# Substitutions in a minibinder against a Propionibacterium endonuclease domain-containing protein

The target is an endonuclease domain-containing protein from Propionibacterium.

Target sequence: MCMTLPGVESALESRYVRNVVRDHALPEGERQVWLGRTRVDCLIPEYGLIIELDGRAHHEHRRFRDMGRDNANLVDRGLVTLRYGWHDVATRPCSVARQLASILHRRGWDGRPRPCKRCREPGPQLH

Starting minibinder sequence: MSERDKEIGQAFAEFAEDVLEVELREASGKSVKDVSRAERHAGLKAIFQAVVEDMKGDWGSLTPEERREVIMLEQNLDEVINDYLDQ

The two are predicted to dock like this:
């Protein structure tokens, strides 16, 4: 079957917003933001972060174009790029949220991530 | 299938249903709740197969665990989908 992947990228973006950001009470930022001649999937401008959501359909290896763009955004705009693929977002959203929350905290976010239903495991007591 | 395999299968099926929801909406304005189980199963199977083939196209960049997931999903595709739909 010749399945196009536009639904995959849309589903990935939706799942990131729902299961990484909203389920864990993280800053949502702005989606599909133009930075000069290129567009990024998500910008969290208050904390200087770009989030790129990478479908695996067209990536067999690292692209030099992505690295050059990411470095230019860092040098020229002070924006750090975090890249997350569909596998991590679909299968390990709590881990992605913890990593993102740690980075946000380092950059001045004063909130705390909320545990989602998947995070609520038997074991250590809540504070 | 082990319990870990079932967890991975569930995550893949959930993602595939998100994709199906988008595709149904774009094609006809429908939701997954508006189609029969047989239509839902067929849609999930097609998307599942496409996702697996895309991962295989990037085989060299997969971890050993991801490669095992691909193999397990291919061998158990119908079981994974049926288990998901039976919930």
């Amino acid at each position: 079957m010749c399945m196009t992947l536009p639904g995959v990228e849309s589903a990935l973006e939706s799942r990131y917003v729902r299961n990484v950001v909203r389920d864990h009470a993280l800053p949502e930022g702005e989606r599909q933001v133009w930075l000069g001649r290129t567009r990024v999937d998500c910008l969290i401008p208050e904390y200087g972060l770009i989030i790129e959501l990478d479908g695996r359909a067209h990536h067999e290896h690292r692209r030099f174009r992505d690295m050059g763009r990411d470095n230019a955004n860092l040098v020229d705009r002070g924006l750090v790029t975090l890249r997350y693929g569909w596998h991590d977002v679909a299968t390990r959203p709590c881990s992605v949220a913890r990593q993102l929350a740690s980075i946000l905290h380092r950059r001045g976010w004063d909130g705390r991530p909320r545990p989602c239903k998947r995070c609520r495991e038997p074991g250590p007591q809540l504070h | 299938m082990s319990e870990r395999d079932k967890e991975i299968g569930q995550a893949f099926a959930e993602f595939a249903e998100d994709v199906l929801e988008v595709e149904l909406r774009e094609a006809s304005g429908k939701s997954v709740k508006d189609v029969s189980r047989a239509e839902r199963h067929a849609g999930l199977k097609a998307i599942f197969q496409a996702v697996v083939e895309d991962m295989k196209g990037d085989w060299g960049s997969l971890t050993p665990e991801e490669r095992r997931e691909v193999i397990m999903l291919e061998q158990n595709l119908d079981e994974v989908i049926n288990d998901y739909l039976d919930q």

Every structure here is modeled, and every verdict on binding is a prediction from that model, not a measurement.

## Design 1: E23→N

The substitution E23→N replaces a glutamate in the binder's first helix that only grazes target G7. Predicted binding is essentially unchanged. The asparagine forms a hydrogen bond to the backbone of target P6, which may do little more than replace a bond to water. The starting design remains the incumbent, the best so far and the basis for the next design.

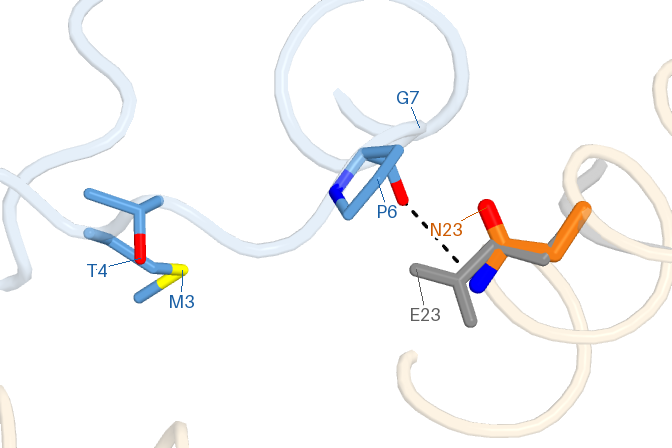
E23→N beside target P6 and G7, with the old side chain in gray, the new one in orange and target residues in blue. These views use one predicted model apiece and draw its polar contacts as dashes; the text goes by what most predictions agree on, which may be fewer bonds.

## Design 2: D18→Y

Binder D18, in helix 1, forms salt bridges with target R15 and R18. With D18→Y, predicted binding is much weaker, and the substitution is dropped. The model finds no reliable placement for the binder, so new contacts cannot be read. A bulky aromatic ring plausibly fits poorly where a short side chain meets two arginines.

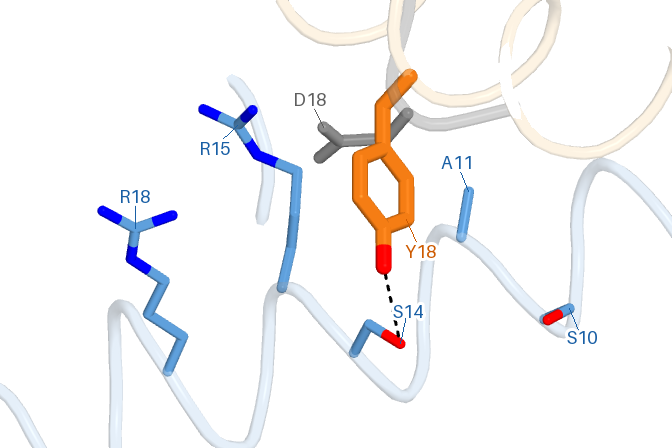
D18→Y with target A11, R15 and R18.

## Design 3: D18→E

D18→E keeps the charge that pairs with target R15 and R18 but adds one methylene group. This design is predicted to bind far worse, and D18 stays. No dependable complex emerges. Negative charge alone is evidently insufficient, which suggests that side-chain length matters here.

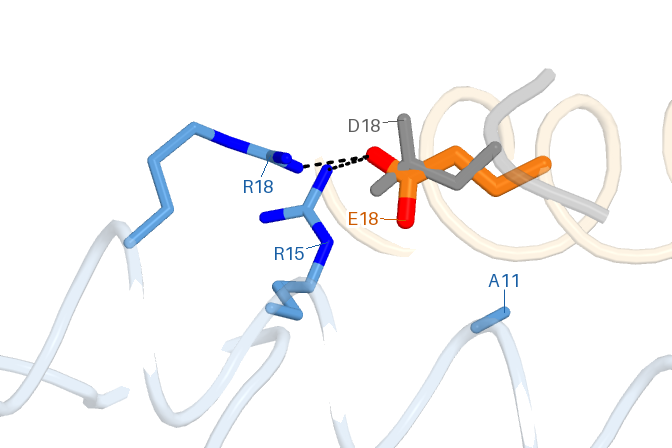
D18→E with target A11, R15 and R18.

## Design 4: G57→A

G57→A adds a methyl group at a binder helix 2 position with no consistent target contact. By the score, the design is level with the incumbent, which stays. Alanine generally suits a helix better than glycine does, but here it merely brushes target M1, probably too lightly to matter.

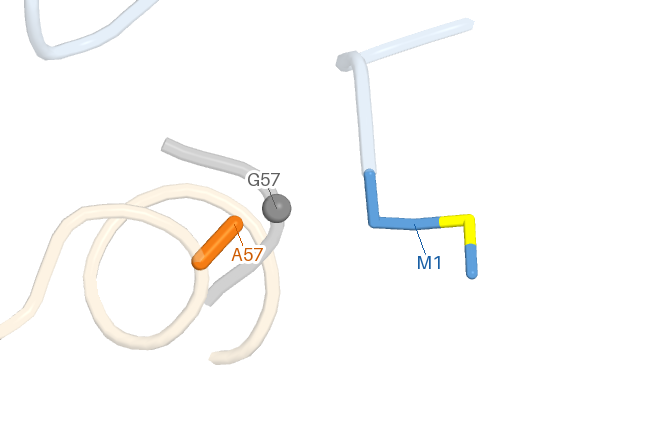
G57→A near target M1.

## Design 5: F12→L

Binder F12, in helix 1, rests against target W86, H87 and T91, and F12→L trades its ring for a smaller aliphatic group. Predicted binding is improved, and this design becomes the incumbent. Leucine keeps the contacts with W86 and T91 but gives up H87. It may fit more easily against the tryptophan, although the contacts alone do not explain the gain.

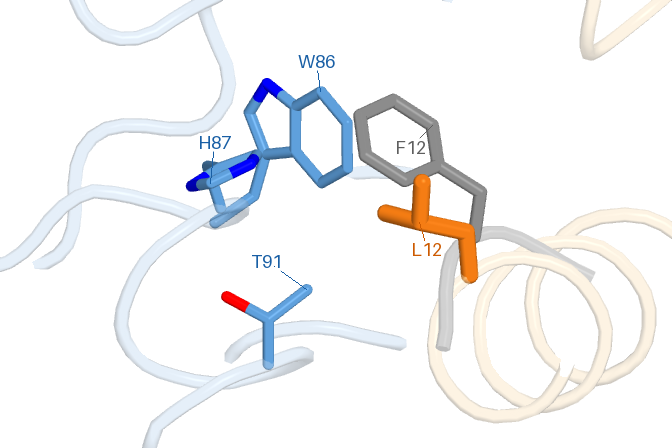
F12→L with target W86, H87 and T91.

## Design 6: L12→R

L12→R puts a long, charged side chain where the binder's leucine meets target W86 and T91. By the model, this design is far less likely to bind, so L12 is retained. The binder has no well-defined position on the target. A likely cause is the cost of stripping water from a charged group in a largely nonpolar contact.

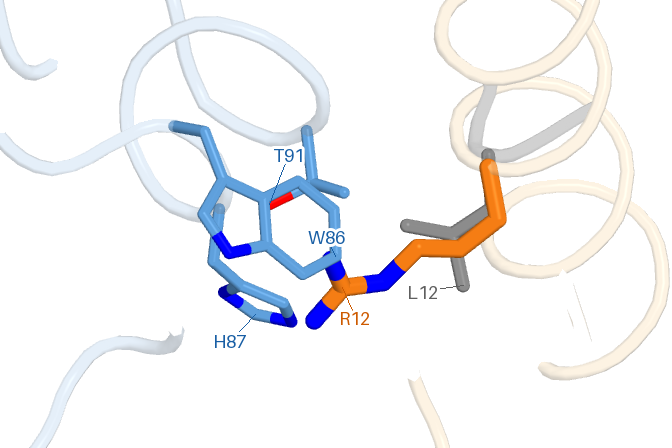
L12→R laid onto the earlier design's pose, with target W86, H87 and T91.

## Design 7: E14→T, M55→L, D58→F and E69→Q

This design alters all three binder helices. In helix 1, E14→T replaces the salt-bridge partner of target R118. In helix 2, M55→L changes a residue lying against target W86, and D58→F one that skims target H59. In helix 3, E69→Q neutralizes a hydrogen-bond partner of target H87.

Predicted binding is greatly reduced, and none of the four is kept. With no trustworthy complex to inspect, the loss cannot be assigned to any one of them.

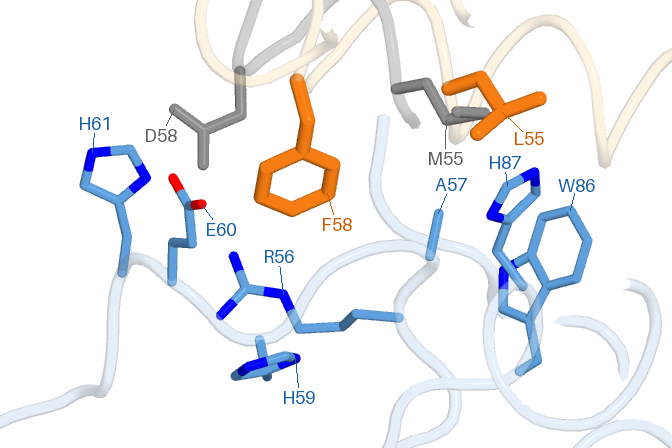
M55→L and D58→F with target H59, E60, W86 and H87.

## Design 8: V51→L

Binder V51, in helix 2, touches target W86, and V51→L extends it by one carbon. Predicted binding is much stronger, making this the new incumbent.

The leucine still lies against W86, while contacts change elsewhere. Binder D54 now packs against target R56 instead of A57, binder L62 meets target H58, and binder D58 approaches the like-charged target E60. Binder E23 loses its contact with target P6. Leucine probably fills the space beside the indole ring better, and its greater preference for helices may also help.

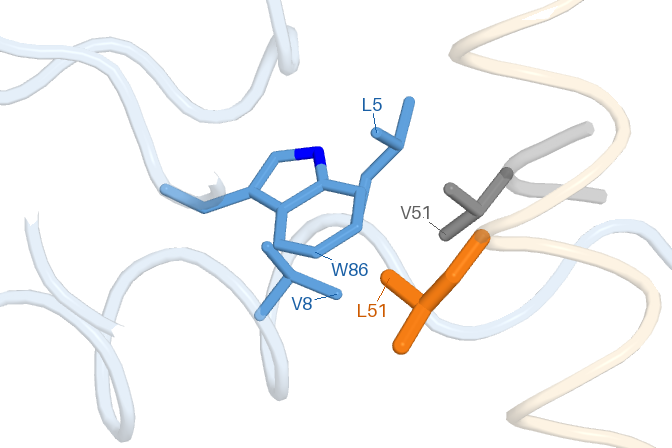
V51→L with target L5, V8 and W86.

## Design 9: L12→F, V19→I, G57→S and D58→G

In binder helix 1, L12→F restores the ring beside target W86 and T91, and V19→I enlarges a residue touching target G7 and V8. In helix 2, G57→S changes a position with no lasting contact, and D58→G removes an acid near target E60.

The design is predicted to bind better, and all four substitutions pass into the incumbent. F12 regains target H87, I19 extends to target A11, S57 grazes target M1, and G58 has no regular partner. Binder E23 returns to target P6, while binder F15 leaves target R15. Fuller nonpolar packing and relief of charge repulsion are both plausible reasons, but no substitution is isolated. In particular, the result does not show that phenylalanine now outperforms leucine at position 12.

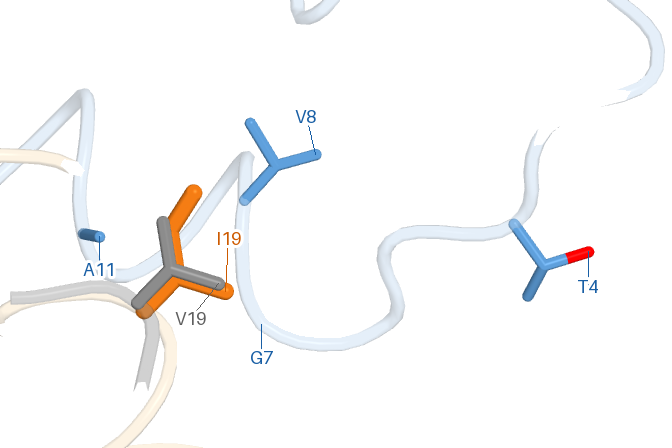
V19→I with target G7, V8 and A11.

## Design 10: E69→N

Binder E69, in helix 3, lies against target H87 and hydrogen-bonds to it. E69→N shortens and neutralizes the side chain. The design is inferior by the score and is set aside. Asparagine holds no stable contact, presumably because it cannot reach the histidine. The salt bridge from binder E14 to target R118 also disappears, while binder I47 gains a contact with target L5.

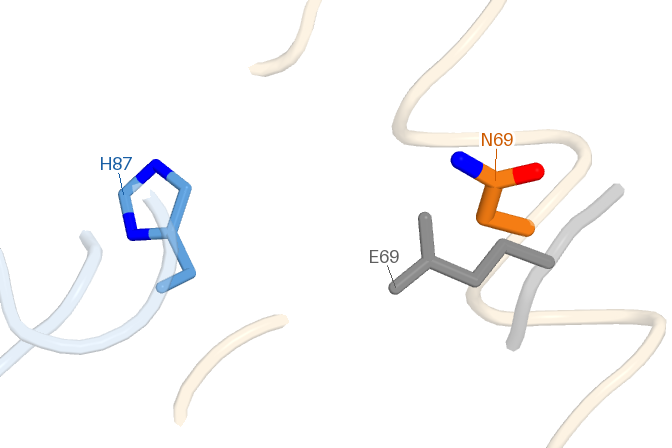
E69→N near target H87.

## Design 11: E66→Q

E66→Q removes the charge from a binder helix 3 residue that sits against target H87, close to the acidic target D88. Predicted binding is weaker, so E66 stays.

Glutamine touches both residues only lightly, and binder E69 stops packing against H87. Elsewhere, binder R4 nears the like-charged target R92, and binder E23 and D54 add contacts with target G7 and A57, respectively. Looser packing around H87 may outweigh any relief of repulsion from D88.

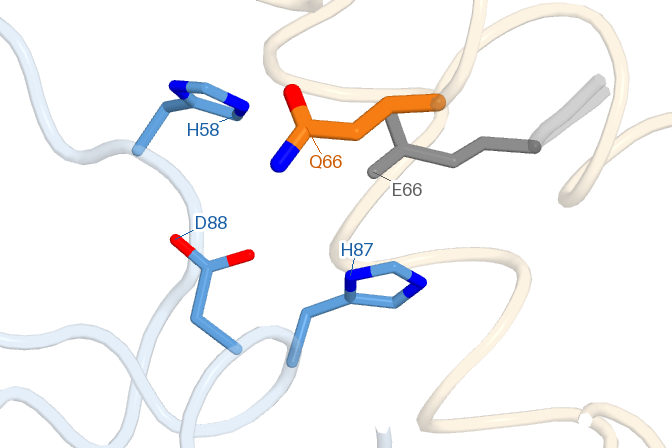
E66→Q with target H58, H87 and D88.

## Design 12: F15→I, V22→F, A42→E and L51→V

In binder helix 1, F15→I removes a ring nestled among target V8, A11, L12, W86 and A90, and V22→F enlarges a residue facing target G7, S10 and A11. In helix 2, A42→E changes a position without a regular contact, and L51→V shortens the leucine at target W86.

The model rates this design much less likely to bind, and the incumbent stands. No clear binding arrangement results. Reversing the gain of design 8 probably contributes, but the shares of the other substitutions are unknown.

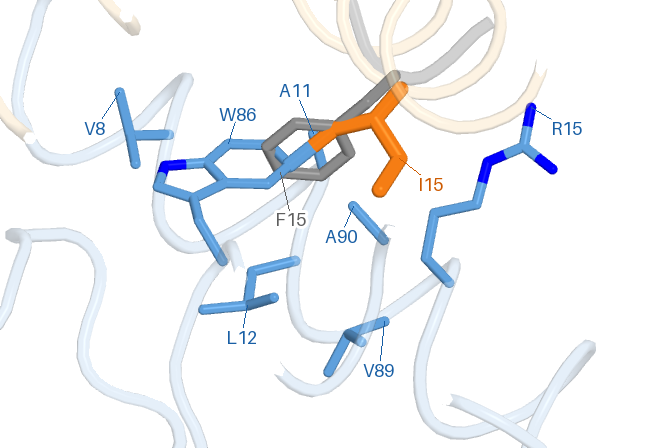
F15→I with target V8, A11, L12, W86 and A90.

## Design 13: E14→N

In the incumbent's first helix, E14 forms salt bridges with target R15 and R118. E14→N leaves predicted binding about the same and is not adopted. Asparagine only brushes R15, and binder I47 picks up target L5. The salt bridges seem to add little, as is common for ion pairs that compete with water.

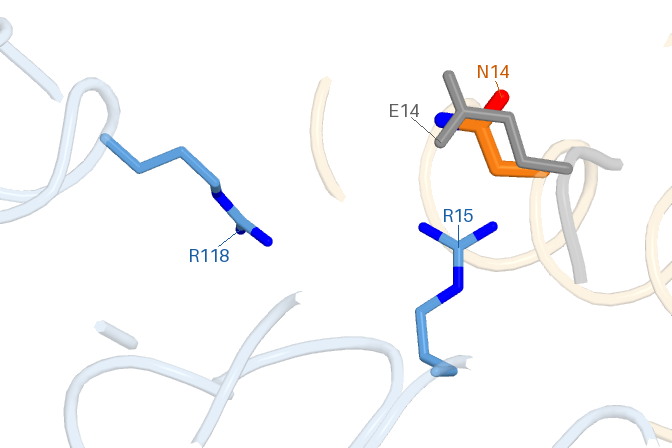
E14→N with target R15 and R118.

## Design 14: D18→N

D18→N replaces the binder aspartate that pairs with target R15 and R18 with a neutral group of similar size. Predicted binding holds steady, and the incumbent keeps D18. Asparagine hydrogen-bonds to R15, while binder F15 gains a contact with R15 and binder I47 with target L5. Taken with designs 2 and 3, this suggests that compact shape matters more than charge here, although those designs have a different background sequence.

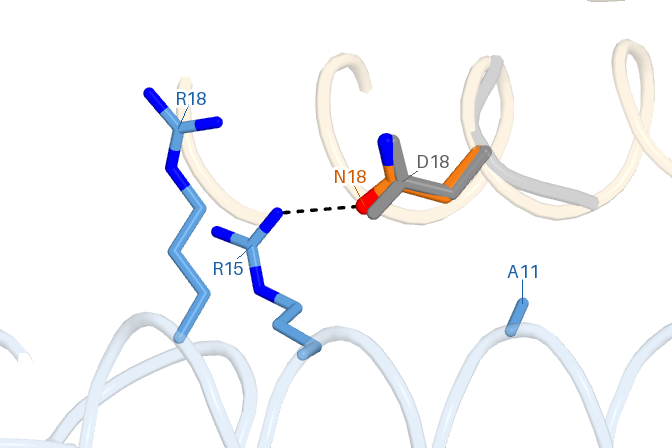
D18→N with target A11, R15 and R18.

## Design 15: F12→Q, I19→V, D54→M and E66→Y

In binder helix 1, F12→Q replaces the ring at target W86, H87 and T91, and I19→V trims the residue at target G7, V8 and A11. In helix 2, D54→M replaces an acid that touches target R56 and hydrogen-bonds to target W86 and the A57 backbone. In helix 3, E66→Y changes the neighbor of target H87 and D88.

The design is neither superior nor inferior by the score, and it is not carried forward. The binder shifts on the target. Q12 lies against W86 and H87, hydrogen-bonding to the latter, V19 keeps G7 and V8, and M54 meets V8. Y66 contacts target H87, D88 and R92 and hydrogen-bonds to D88. Among other changes, binder E14 loses its salt bridge to target R15, and binder E69 its hydrogen bond to H87. Gains and losses may roughly cancel.

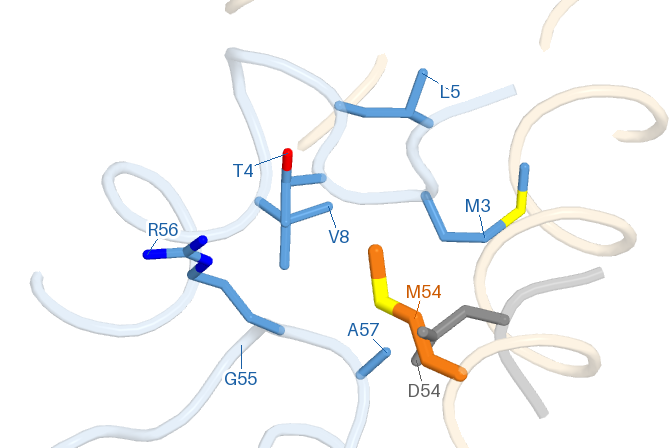
D54→M with target V8, R56 and A57.

## Design 16: G60→Y

G60→Y places a large side chain at a binder helix 2 position that has no persistent target contact. The design is predicted to bind about as well as the incumbent, which is retained. Tyrosine leans on target E60, and binder I47 reaches target L5. Contact with a flexible, charged loop residue probably buries little nonpolar surface.

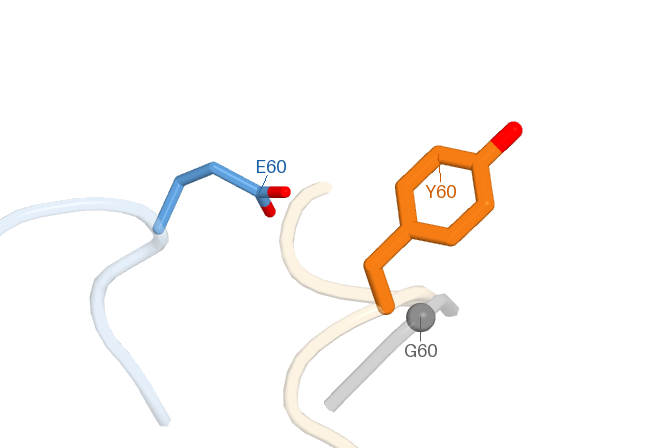
Binder G60→Y near target E60.

## Design 17: S61→Q

Binder S61, in helix 2, touches and hydrogen-bonds to target E60. After S61→Q, predicted binding is effectively unchanged, so serine stays. Glutamine contacts target H59 and E60 and bonds to the E60 backbone, and binder I47 again meets target L5. One polar interaction appears to stand in for another.

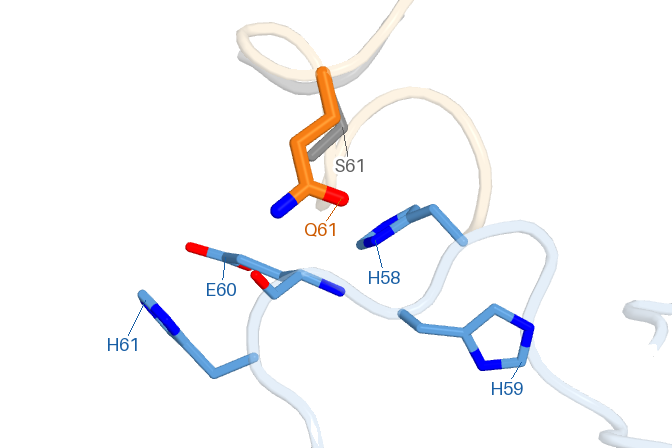
S61→Q with target H59 and E60.

## Design 18: F15→V, I19→E, V22→E and E23→Y

All four substitutions lie in binder helix 1. F15→V shrinks the residue among target V8, A11, L12, W86 and A90. I19→E and V22→E put acids where nonpolar residues together cover target G7, V8, S10 and A11, and E23→Y changes the neighbor of target P6.

Predicted binding is far weaker, and the incumbent is unchanged. The model cannot place the binder with any certainty. Losing the ring and pressing charges against a mostly nonpolar helix are both plausible causes, but they cannot be separated.

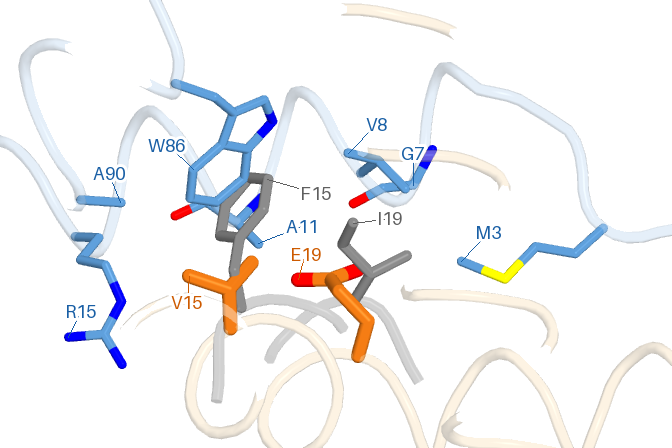
F15→V and I19→E with target G7, V8, A11, W86 and A90.

## Design 19: S61→M

S61→M removes the binder hydroxyl that hydrogen-bonds to target E60. By the model, the design is about as likely to bind as the incumbent, which stays. Methionine still touches E60 without the hydrogen bond, suggesting that this bond contributes little.

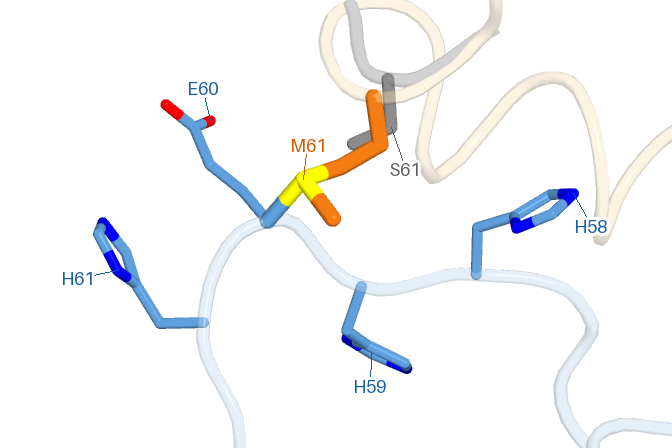
S61→M with target H59 and E60.

## The final design and what the target favors

Design 9 is the best overall, with a confidently modeled interface and far stronger predicted binding than the start. It carries V19→I, V51→L, G57→S and D58→G, with position 12 back at phenylalanine.

Final sequence: MSERDKEIGQAFAEFAEDILEVELREASGKSVKDVSRAERHAGLKAIFQALVEDMKSGWGSLTPEERREVIMLEQNLDEVINDYLDQ

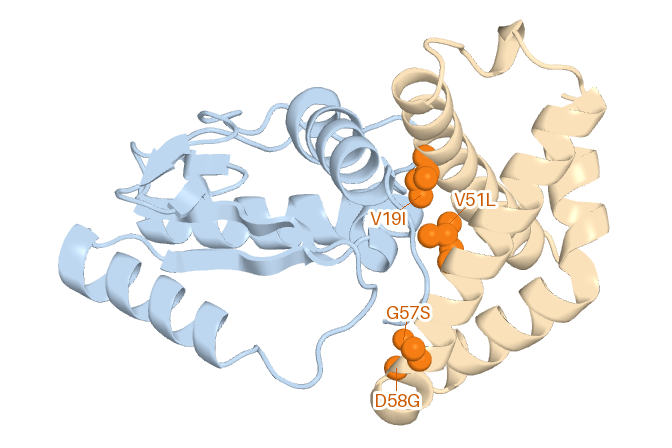
The final complex, with the target in pale blue, the binder in pale orange and side chains that differ from the start as orange spheres.

The predictions favor nonpolar packing around target W86, supplied by binder F12, F15, L51 and M55. Leucine in place of valine at 51 gives the clearest gain. Position 12 accepts leucine or phenylalanine, and glutamine in one combination, but not arginine. Binder I19 and V22 extend the nonpolar face along the target helix from G7 to A11. Combinations that shrink F15 while adding bulk or charge along this face fare poorly.

Among the binder's polar positions, the predictions favor a short aspartate or asparagine at 18, facing target R15, and disfavor glutamate or tyrosine. Beside target H87, they prefer glutamate to glutamine at 66 and to asparagine at 69. Binder positions 14, 23, 57, 60 and 61 tolerate the single substitutions tried, and added contacts at these positions bring no clear predicted benefit.